# Antibody Fv variants against a Lactococcus iron-sulfur cluster biosynthesis family protein

Target sequence: MRRKNMSITFDEKVSKKIMEMKSDIPTEIVLDIDHTLYDGKELIRQDCCGVTRYRIVLTNKNAIPPVFDTKIESNIGDVFFQKWALMYLDPQIKIRQNGTLIEIAGNGELIAPNIELVDFRK

Starting Fv, numbered sequentially along each chain: VH: DVQLVESGGGLVQPGGSRKLSCSASGFTLKDDYMHWVRQAPEKGLEWVAYIGTVRDITYYADTVKGRFTISRDDPKNTLFLQMTSLRSEDTAMYYCVRDWLDDDNEFVMFWGQGTTLTVSS VL: DIVMTQATSSVPVTPGESVSISCRSSKSLVLLFGDNLFYWFLQRPGQSPQLLIYRASKRFSGVPDRFSGSGSGTAFTLTISRLEAEDVGVYYCMQDTQYPVTFGAGTKLELK

Modelled complex:
């Protein structure tokens, strides 16, 4: 049986941050959980347990590598994923600010307590 | 209750064109990941093409790139493979393959019955 | 491209015994959290392929528990305990971690 359709909700604070960053540049939003999308520099993987691995990445329109072949509707536009990333997310997720941190919450649980919001449009 | 039924095969001259269809029932095709996979007579399985759920992202095997196009008609719940510039080495059984995330968060696959394409003079 | 190698093309078998089929990938198939998008399919004579094992070790619905998958990274094994006559056919491994999707050449199980 197919899993329920996924949805993503950004809270008001995170939505405002992203919309201000997008401004006048055609932009795509990517949820990148293994740092597949990067600026071409070699990554040194010193992180443990995925806290700093989850990112919301703003990238130029049509600059997403084809491996990000899945999109999910959100209240602020489509969010792109790698297909396999869906195995690690709930059907309903919220991306919300908690104090100074941005977190991903699922159905009654916290998926990621501190994620980065990164602008790769340079 | 899930069914995939391929059709549109048959005999085609080299250089010809053919459009294969895959009718889906028991699920909504546009929400899933779909592949075409082929098997030449007495040979193994060869992945041919893929269509995802987003931006109509497609991938093709190098052996068919530029000649084959995967597409779907969402109102008709039907997957297609448009083939052009056909060669004798395209002779095969063609399967459509459903690839989806189940309700246990697992990617699983289901194969159709296949349709045979023969490219011969 | 990730090359999937099934070194053995044919294995003669006897019902009631155990058999193992190997598959190796040219690159590690491990995802970030240790999962492998690796599959085993069976194609019985005259039939389309059917899924046996997904995520390297999980049995698909309706697959008997005599089928088990193991392995991670670059080396994978399908084991059939107490083999039955209807288990003959060609077994294919497949990876779906990167494009192009690739299959092994197949391992045919045949009755002795």
């Amino acid at each position: 049986m197919r899993r329920k359709n996924m949805s993503i909700t950004f809270d008001e604070k995170v939505s405002k941050k992203i919309m201000e960053m997008k401004s006048d540049i055609p932009t795509e939003i990517v949820l990148d959980i293994d740092h597949t999308l990067y600026d071409g520099k070699e990554l040194i993987r010193q992180d443990c347990c995925g806290v700093t691995r989850y990112r919301i990445v703003l990238t130029n329109k049509n600059a997403i590598p084809p491996v990000f072949d899945t999109k999910i509707e959100s209240n602020i536009g489509d969010v792109f994923f790698q297909k396999w990333a869906l195995m690690y997310l709930d059907p309903q997720i919220k991306i919300r600010q908690n104090g100074t941190l941005i977190e991903i919450a699922g159905n009654g649980e916290l998926i990621a307590p501190n994620i980065e919001l990164v602008d790769f449009r340079k | 209750d899930v069914q995939l039924v391929e059709s549109g095969g048959g005999l085609v001259q080299p250089g010809g064109s053919r459009k294969l269809s895959c009718s889906a029932s028991g699920f909504t095709l546009k929400d899933d990941y779909m592949h075409w996979v082929r098997q030449a007579p007495e040979k193994g399985l060869e992945w041919v093409a893929y269509i995802g759920t987003v931006r109509d992202i497609t991938y093709y095997a190098d052996t068919v790139k530029g000649r084959f196009t995967i597409s779907r008609d969402d109102p008709k719940n039907t997957l297609f493979l448009q083939m052009t510039s056909l060669r004798s080495e395209d002779t095969a059984m063609y399967y459509c393959v459903r690839d989806w995330l189940d309700d246990d968060n697992e990617f699983v696959m289901f194969w159709g019955q296949g349709t045979t394409l023969t490219v011969s003079s | 491209d990730i090359v999937m190698t099934q070194a053995t093309s044919s294995v003669p078998v006897t019902p009631g015994e155990s058999v193992s089929i190997s598959c190796r990938s040219s690159k590690s198939l491990v995802l970030l959290f240790g999962d492998n998008l690796f599959y085993w399919f069976l194609q019985r004579p005259g039939q389309s392929p059917q899924l046996l094992i997904y995520r390297a070790s999980k049995r698909f619905s309706g697959v008997p528990d005599r089928f088990s998958g193991s392995g991670s990274g670059t080396a994978f094994t399908l084991t059939i305990s107490r083999l039955e006559a209807e288990d003959v056919g060609v077994y294919y491994c497949m990876q779906d971690t990167q494009y192009p999707v690739t299959f092994g050449a197949g391992t045919k199980l045949e009755l002795k």

All structures and binding outcomes here were computed, and none was measured.

## 1. Heavy-chain D102I and N105V

In CDR-H3, D102 grazed target M1, R2 and R3, while N105 hydrogen-bonded to R3 and touched M87. The variant ranked far worse than the starting design, which remained the baseline. It had no reliable pose, so contacts could not explain the drop.

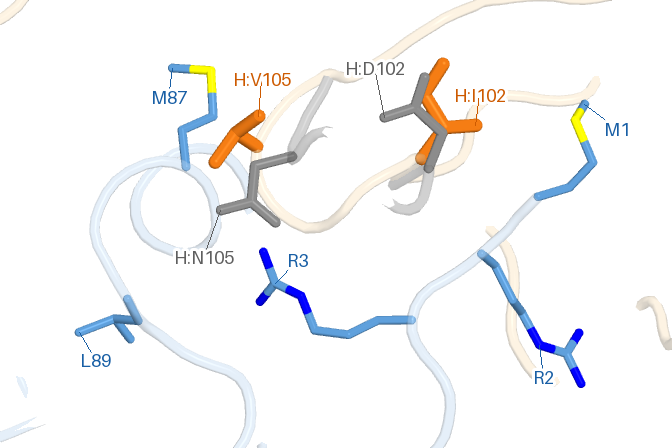
Heavy-chain D102I and N105V near target M1, R2, R3 and M87, with old side chains gray, new ones orange and target residues blue. Each close-up shows one of several predicted models, with close polar atoms joined by dashes; a bond that most other predictions lack is treated as absent in the text.

## 2. Heavy-chain G52F and light-chain L31V

G52 in CDR-H2 brushed target D69, and L31 in CDR-L1 rested on W84. The modelled interaction got much weaker. No dependable pose emerged, though a phenyl ring may have been too bulky for the glycine's place.

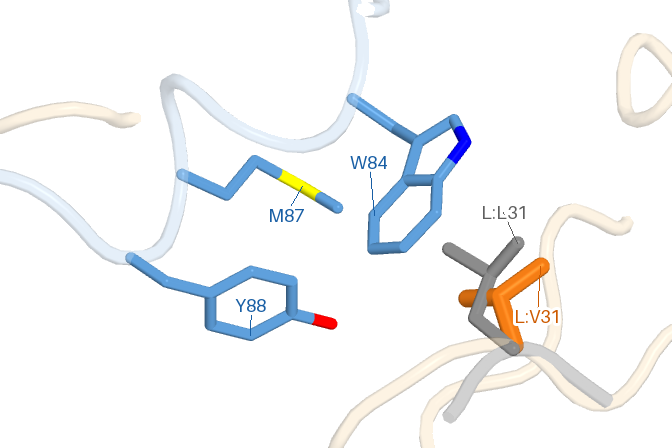
Light-chain L31V, laid onto the earlier pose, near target W84, M87 and Y88.

## 3. Heavy-chain D31E, R98K and D99Y

D31 in CDR-H1 touched target R2. In CDR-H3, R98 sat near that same positive residue, and D99 formed a salt bridge with K83. This variant was expected to be a far weaker binder. Its placement was uncertain, but removing the charge partner of K83 was one plausible cost.

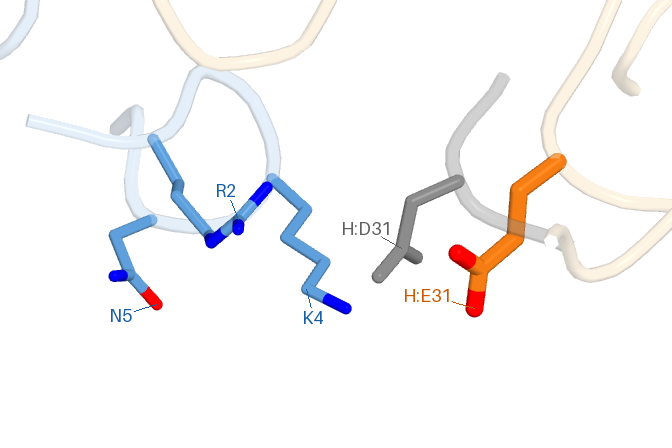
Heavy-chain D31E beside target R2, K4 and N5.

## 4. Heavy-chain R55W and F107Y

R55 in CDR-H2 paired with target E28 and touched F80, while F107 in CDR-H3 lay against helical K83 and M87. The ranking fell steeply. Without a trustworthy pose, neither edit could be singled out.

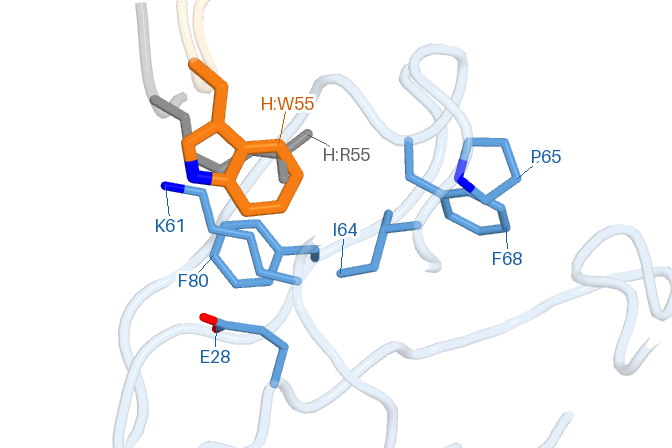
Heavy-chain R55W near target E28, F68 and F80.

## 5. Heavy-chain R55H and F107L

The same partners of target E28, F80, K83 and M87 received smaller side chains. Again the modelled interaction got far weaker, and the pose was unresolved. One or both positions appeared sensitive to shape or chemistry.

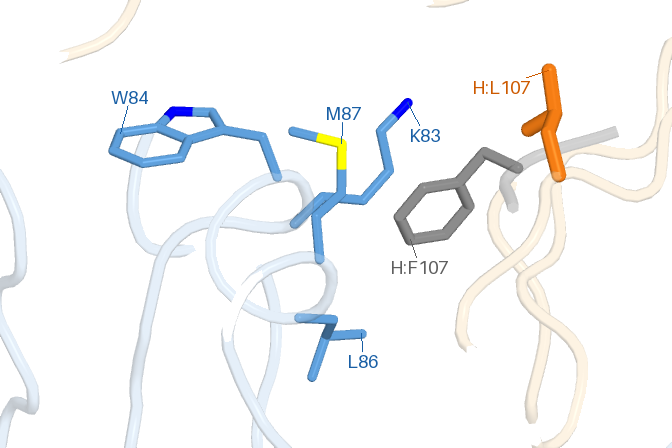
Heavy-chain F107L beside target K83, W84, L86 and M87.

## 6. Heavy-chain G52A with light-chain L31I and D96W

G52 skimmed target D69, L31 touched W84, and D96 in CDR-L3 formed a salt bridge with K83. The variant ranked better and became the baseline.

A52 settled against D69, I31 reached both W84 and Y88, and W96 covered K83 and W84. Light-chain L32 gained a backbone hydrogen bond to Y88. Fuller nonpolar packing probably outweighed the lost salt bridges, from D96 to K83 and from heavy-chain R55 to E28, though no edit was tested alone.

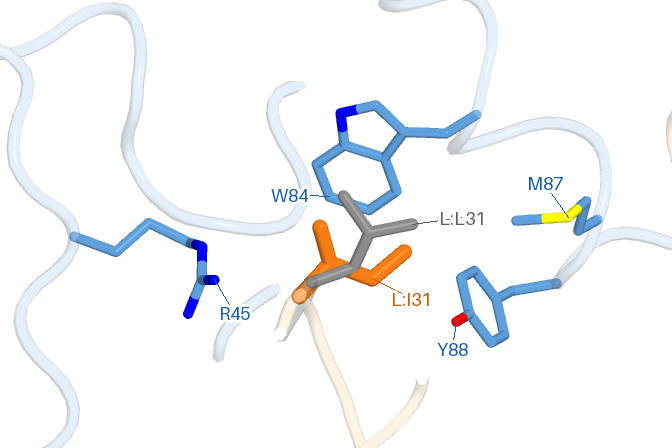
Light-chain L31I near target W84, M87 and Y88.

## 7. Heavy-chain D102Y and light-chain R55F

D102 only grazed target M1 to R3, and R55 in CDR-L2 had no steady partner. The result was a weaker predicted binder. F55 reached M87, but Y102 merely brushed M1, and heavy-chain L101 and N105 lost their hydrogen bonds to R3. Loosening CDR-H3 from the target's N-terminus likely cost more than the new contact repaid.

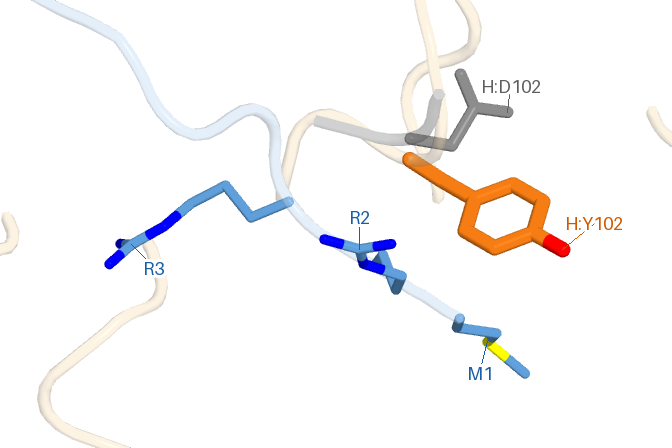
Heavy-chain D102Y beside target M1, R2 and R3.

## 8. Heavy-chain Y50W and light-chain Y99M

Y50 in CDR-H2 hydrogen-bonded to target D69, while Y99 in CDR-L3 lightly touched K83. The variant ranked far below the baseline and had no credible pose. Losing a hydroxyl suited to the D69 carboxylate may have contributed.

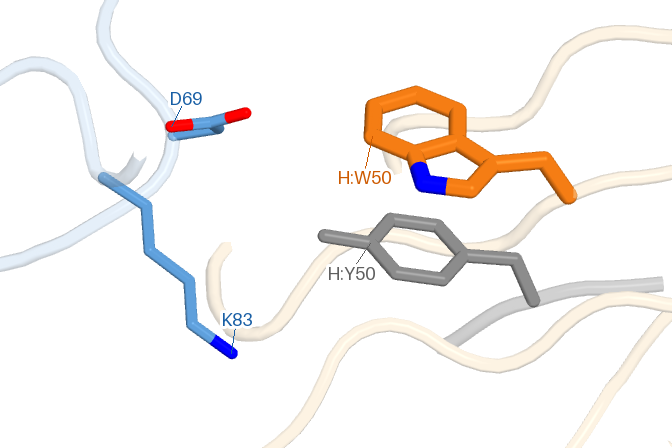
Heavy-chain Y50W near target D69 and K83.

## 9. Heavy-chain D103F, N105I and F107W

In CDR-H3, D103 made a backbone hydrogen bond with target M1, N105 engaged R3 and M87, and F107 lay across K83, L86 and M87. The modelled interaction weakened.

F103 moved to M6, D90 and P91, I105 had no lasting partner, and W107 kept only K83. Heavy-chain D32 lost its salt bridge to R2, and L101 its backbone bond to R3. The bulkier loop seemed to fit the N-terminus less well.

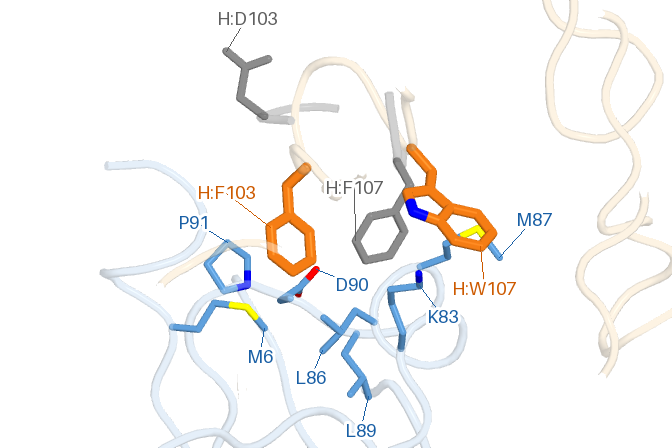
Heavy-chain D103F and F107W near target M6, K83, M87, D90 and P91.

## 10. Heavy-chain Y33D and F107Q with light-chain D35V

Y33 in CDR-H1 hydrogen-bonded to target T70 and touched K83, F107 covered K83, L86 and M87, and D35 in CDR-L1 hydrogen-bonded to Y88. This combination ranked worse.

D33 paired with K83 but sat near the like-charged D69. Q107 retained only K83, V35 leaned on M87 and Y88, and the pose shifted, breaking the heavy-chain D32 bridge to R2. Repulsion and lost hydrogen bonds may have outweighed the new charge pair.

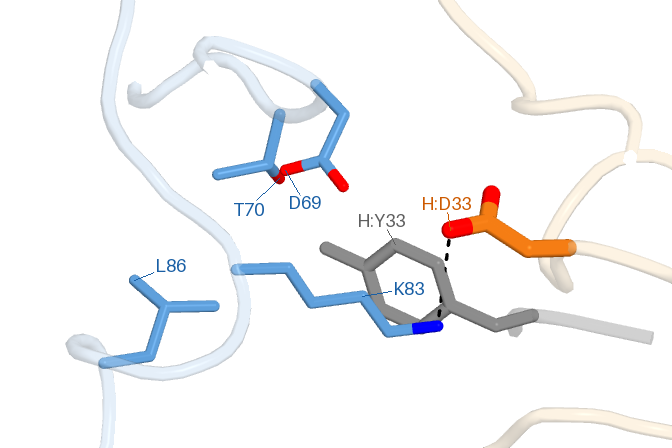
Heavy-chain Y33D among target D69, T70, K83 and L86.

## 11. Light-chain I31L, D35G and W96D

I31 touched target W84 and Y88, D35 hydrogen-bonded to Y88, and W96 covered K83 and W84. With two of these positions reverted, the variant was expected to bind more weakly.

D96 regained its salt bridge to K83, but L31 reached only W84, and G35 scarcely met Y88. Heavy-chain contacts with R2 and R3 also thinned. The charge pair apparently could not make up for poorer coverage of the target's aromatic rings.

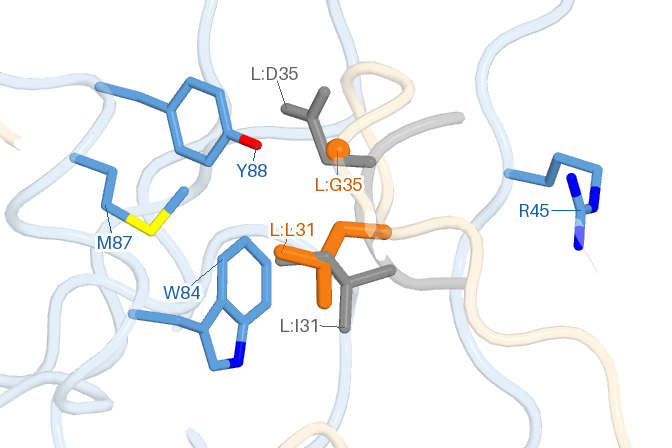
Light-chain I31L and D35G near target W84, M87 and Y88.

## 12. Heavy-chain D32T, V54L and R98L

D32 in CDR-H1 formed a salt bridge with target R2, R98 lay near that like charge, and V54 in CDR-H2 spanned D69, T70 and K71. The modelled interaction got much weaker.

The pose shifted, T32 and L98 had no steady partners, and L54 kept only T70. CDR-H3 lost its backbone bonds to M1 and R3. Any relief from repulsion was probably small beside the loss of this N-terminal hold.

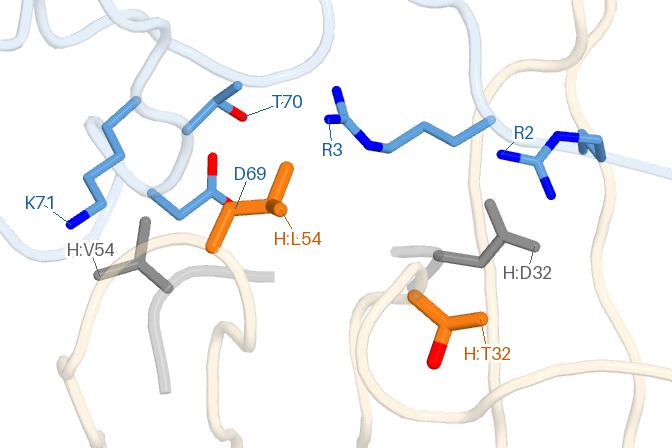
Heavy-chain V54L and D32T near target R2, R3, D69, T70 and K71.

## 13. Heavy-chain I57T and light-chain L32P

I57 in CDR-H2 touched target D69. L32 in CDR-L1 contacted I33, D34, W84 and Y88, with a backbone hydrogen bond to the last. The ranking was essentially unchanged, so the baseline stayed.

T57 still met D69, while P32, lacking an amide hydrogen, kept only D34 and W84. Heavy-chain R55 recovered E28 and F80, perhaps offsetting the losses.

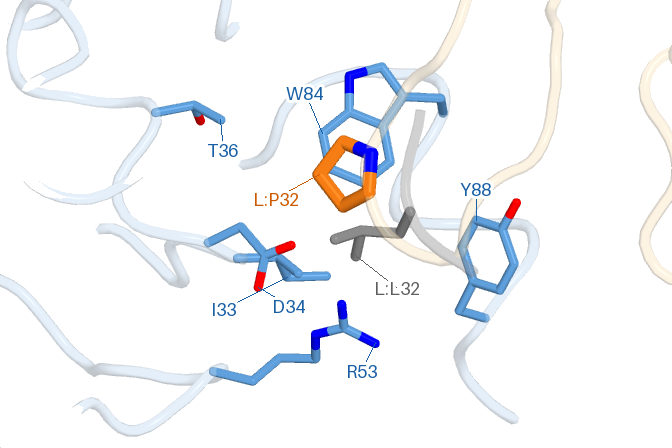
Light-chain L32P near target I33, D34, W84 and Y88.

## 14. Heavy-chain N105G and light-chain F33Y

N105 hydrogen-bonded to target R3 and touched M87, while F33 in CDR-L1 rested on Y88. The modelled interaction got stronger, and both edits were kept.

Y33 retained Y88 and added a hydrogen bond to T52, and light-chain R55 reached M87. G105 only brushed R3 and M87, so the asparagine's bond was dispensable here. The added hydroxyl may have helped, as may a more flexible CDR-H3, but the two were not separated.

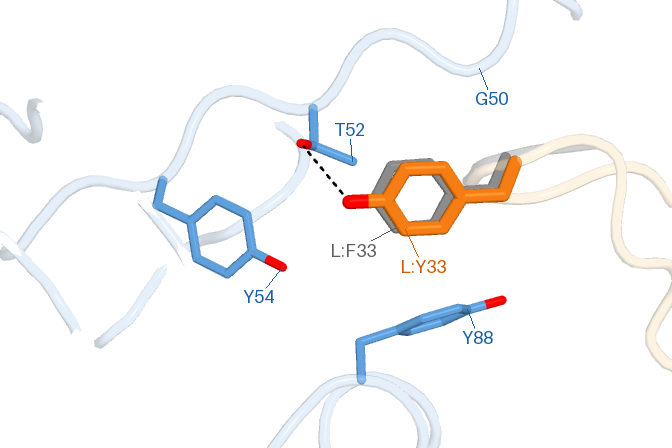
Light-chain F33Y near target G50, T52, Y54 and Y88.

## The resulting design

Variant 14 was the best overall, carrying heavy-chain G52A and N105G with light-chain L31I, F33Y and D96W. It ranked far better than the start, with a moderately confident predicted interface.

Final Fv: VH: DVQLVESGGGLVQPGGSRKLSCSASGFTLKDDYMHWVRQAPEKGLEWVAYIATVRDITYYADTVKGRFTISRDDPKNTLFLQMTSLRSEDTAMYYCVRDWLDDDGEFVMFWGQGTTLTVSS VL: DIVMTQATSSVPVTPGESVSISCRSSKSLVILYGDNLFYWFLQRPGQSPQLLIYRASKRFSGVPDRFSGSGSGTAFTLTISRLEAEDVGVYYCMQWTQYPVTFGAGTKLELK

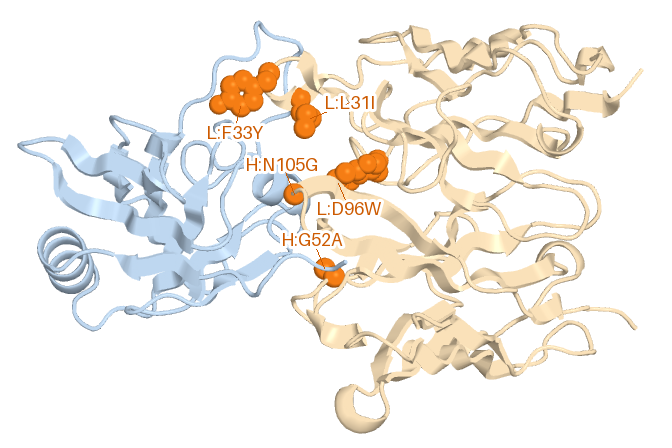
The final complex, with the target pale blue, the binder pale orange and changed side chains as orange spheres.

## What the predictions favored

Edits always came in groups, so single-position preferences remained inferences.

On the target's helical K83 to Y88 patch, the predictions favored nonpolar coverage from light-chain I31 and W96 and heavy-chain F107. Polar partners completed it: heavy-chain D99 for K83, light-chain D35 for Y88, and light-chain Y33 for nearby T52.

At the target's N-terminus, they favored acidic heavy-chain D32 against R2, with backbone bonds from L101 and D103 to R3 and M1. Around target D69 to K71, they favored hydrogen-bonding tyrosines at heavy-chain 33 and 50, and compact residues at 52 and 54.

Changes to avoid, each seen only in variants that ranked worse, included bulky hydrophobic residues at heavy-chain 102 or 103, valine or isoleucine at 105, replacements for F107, and an acid beside target D69.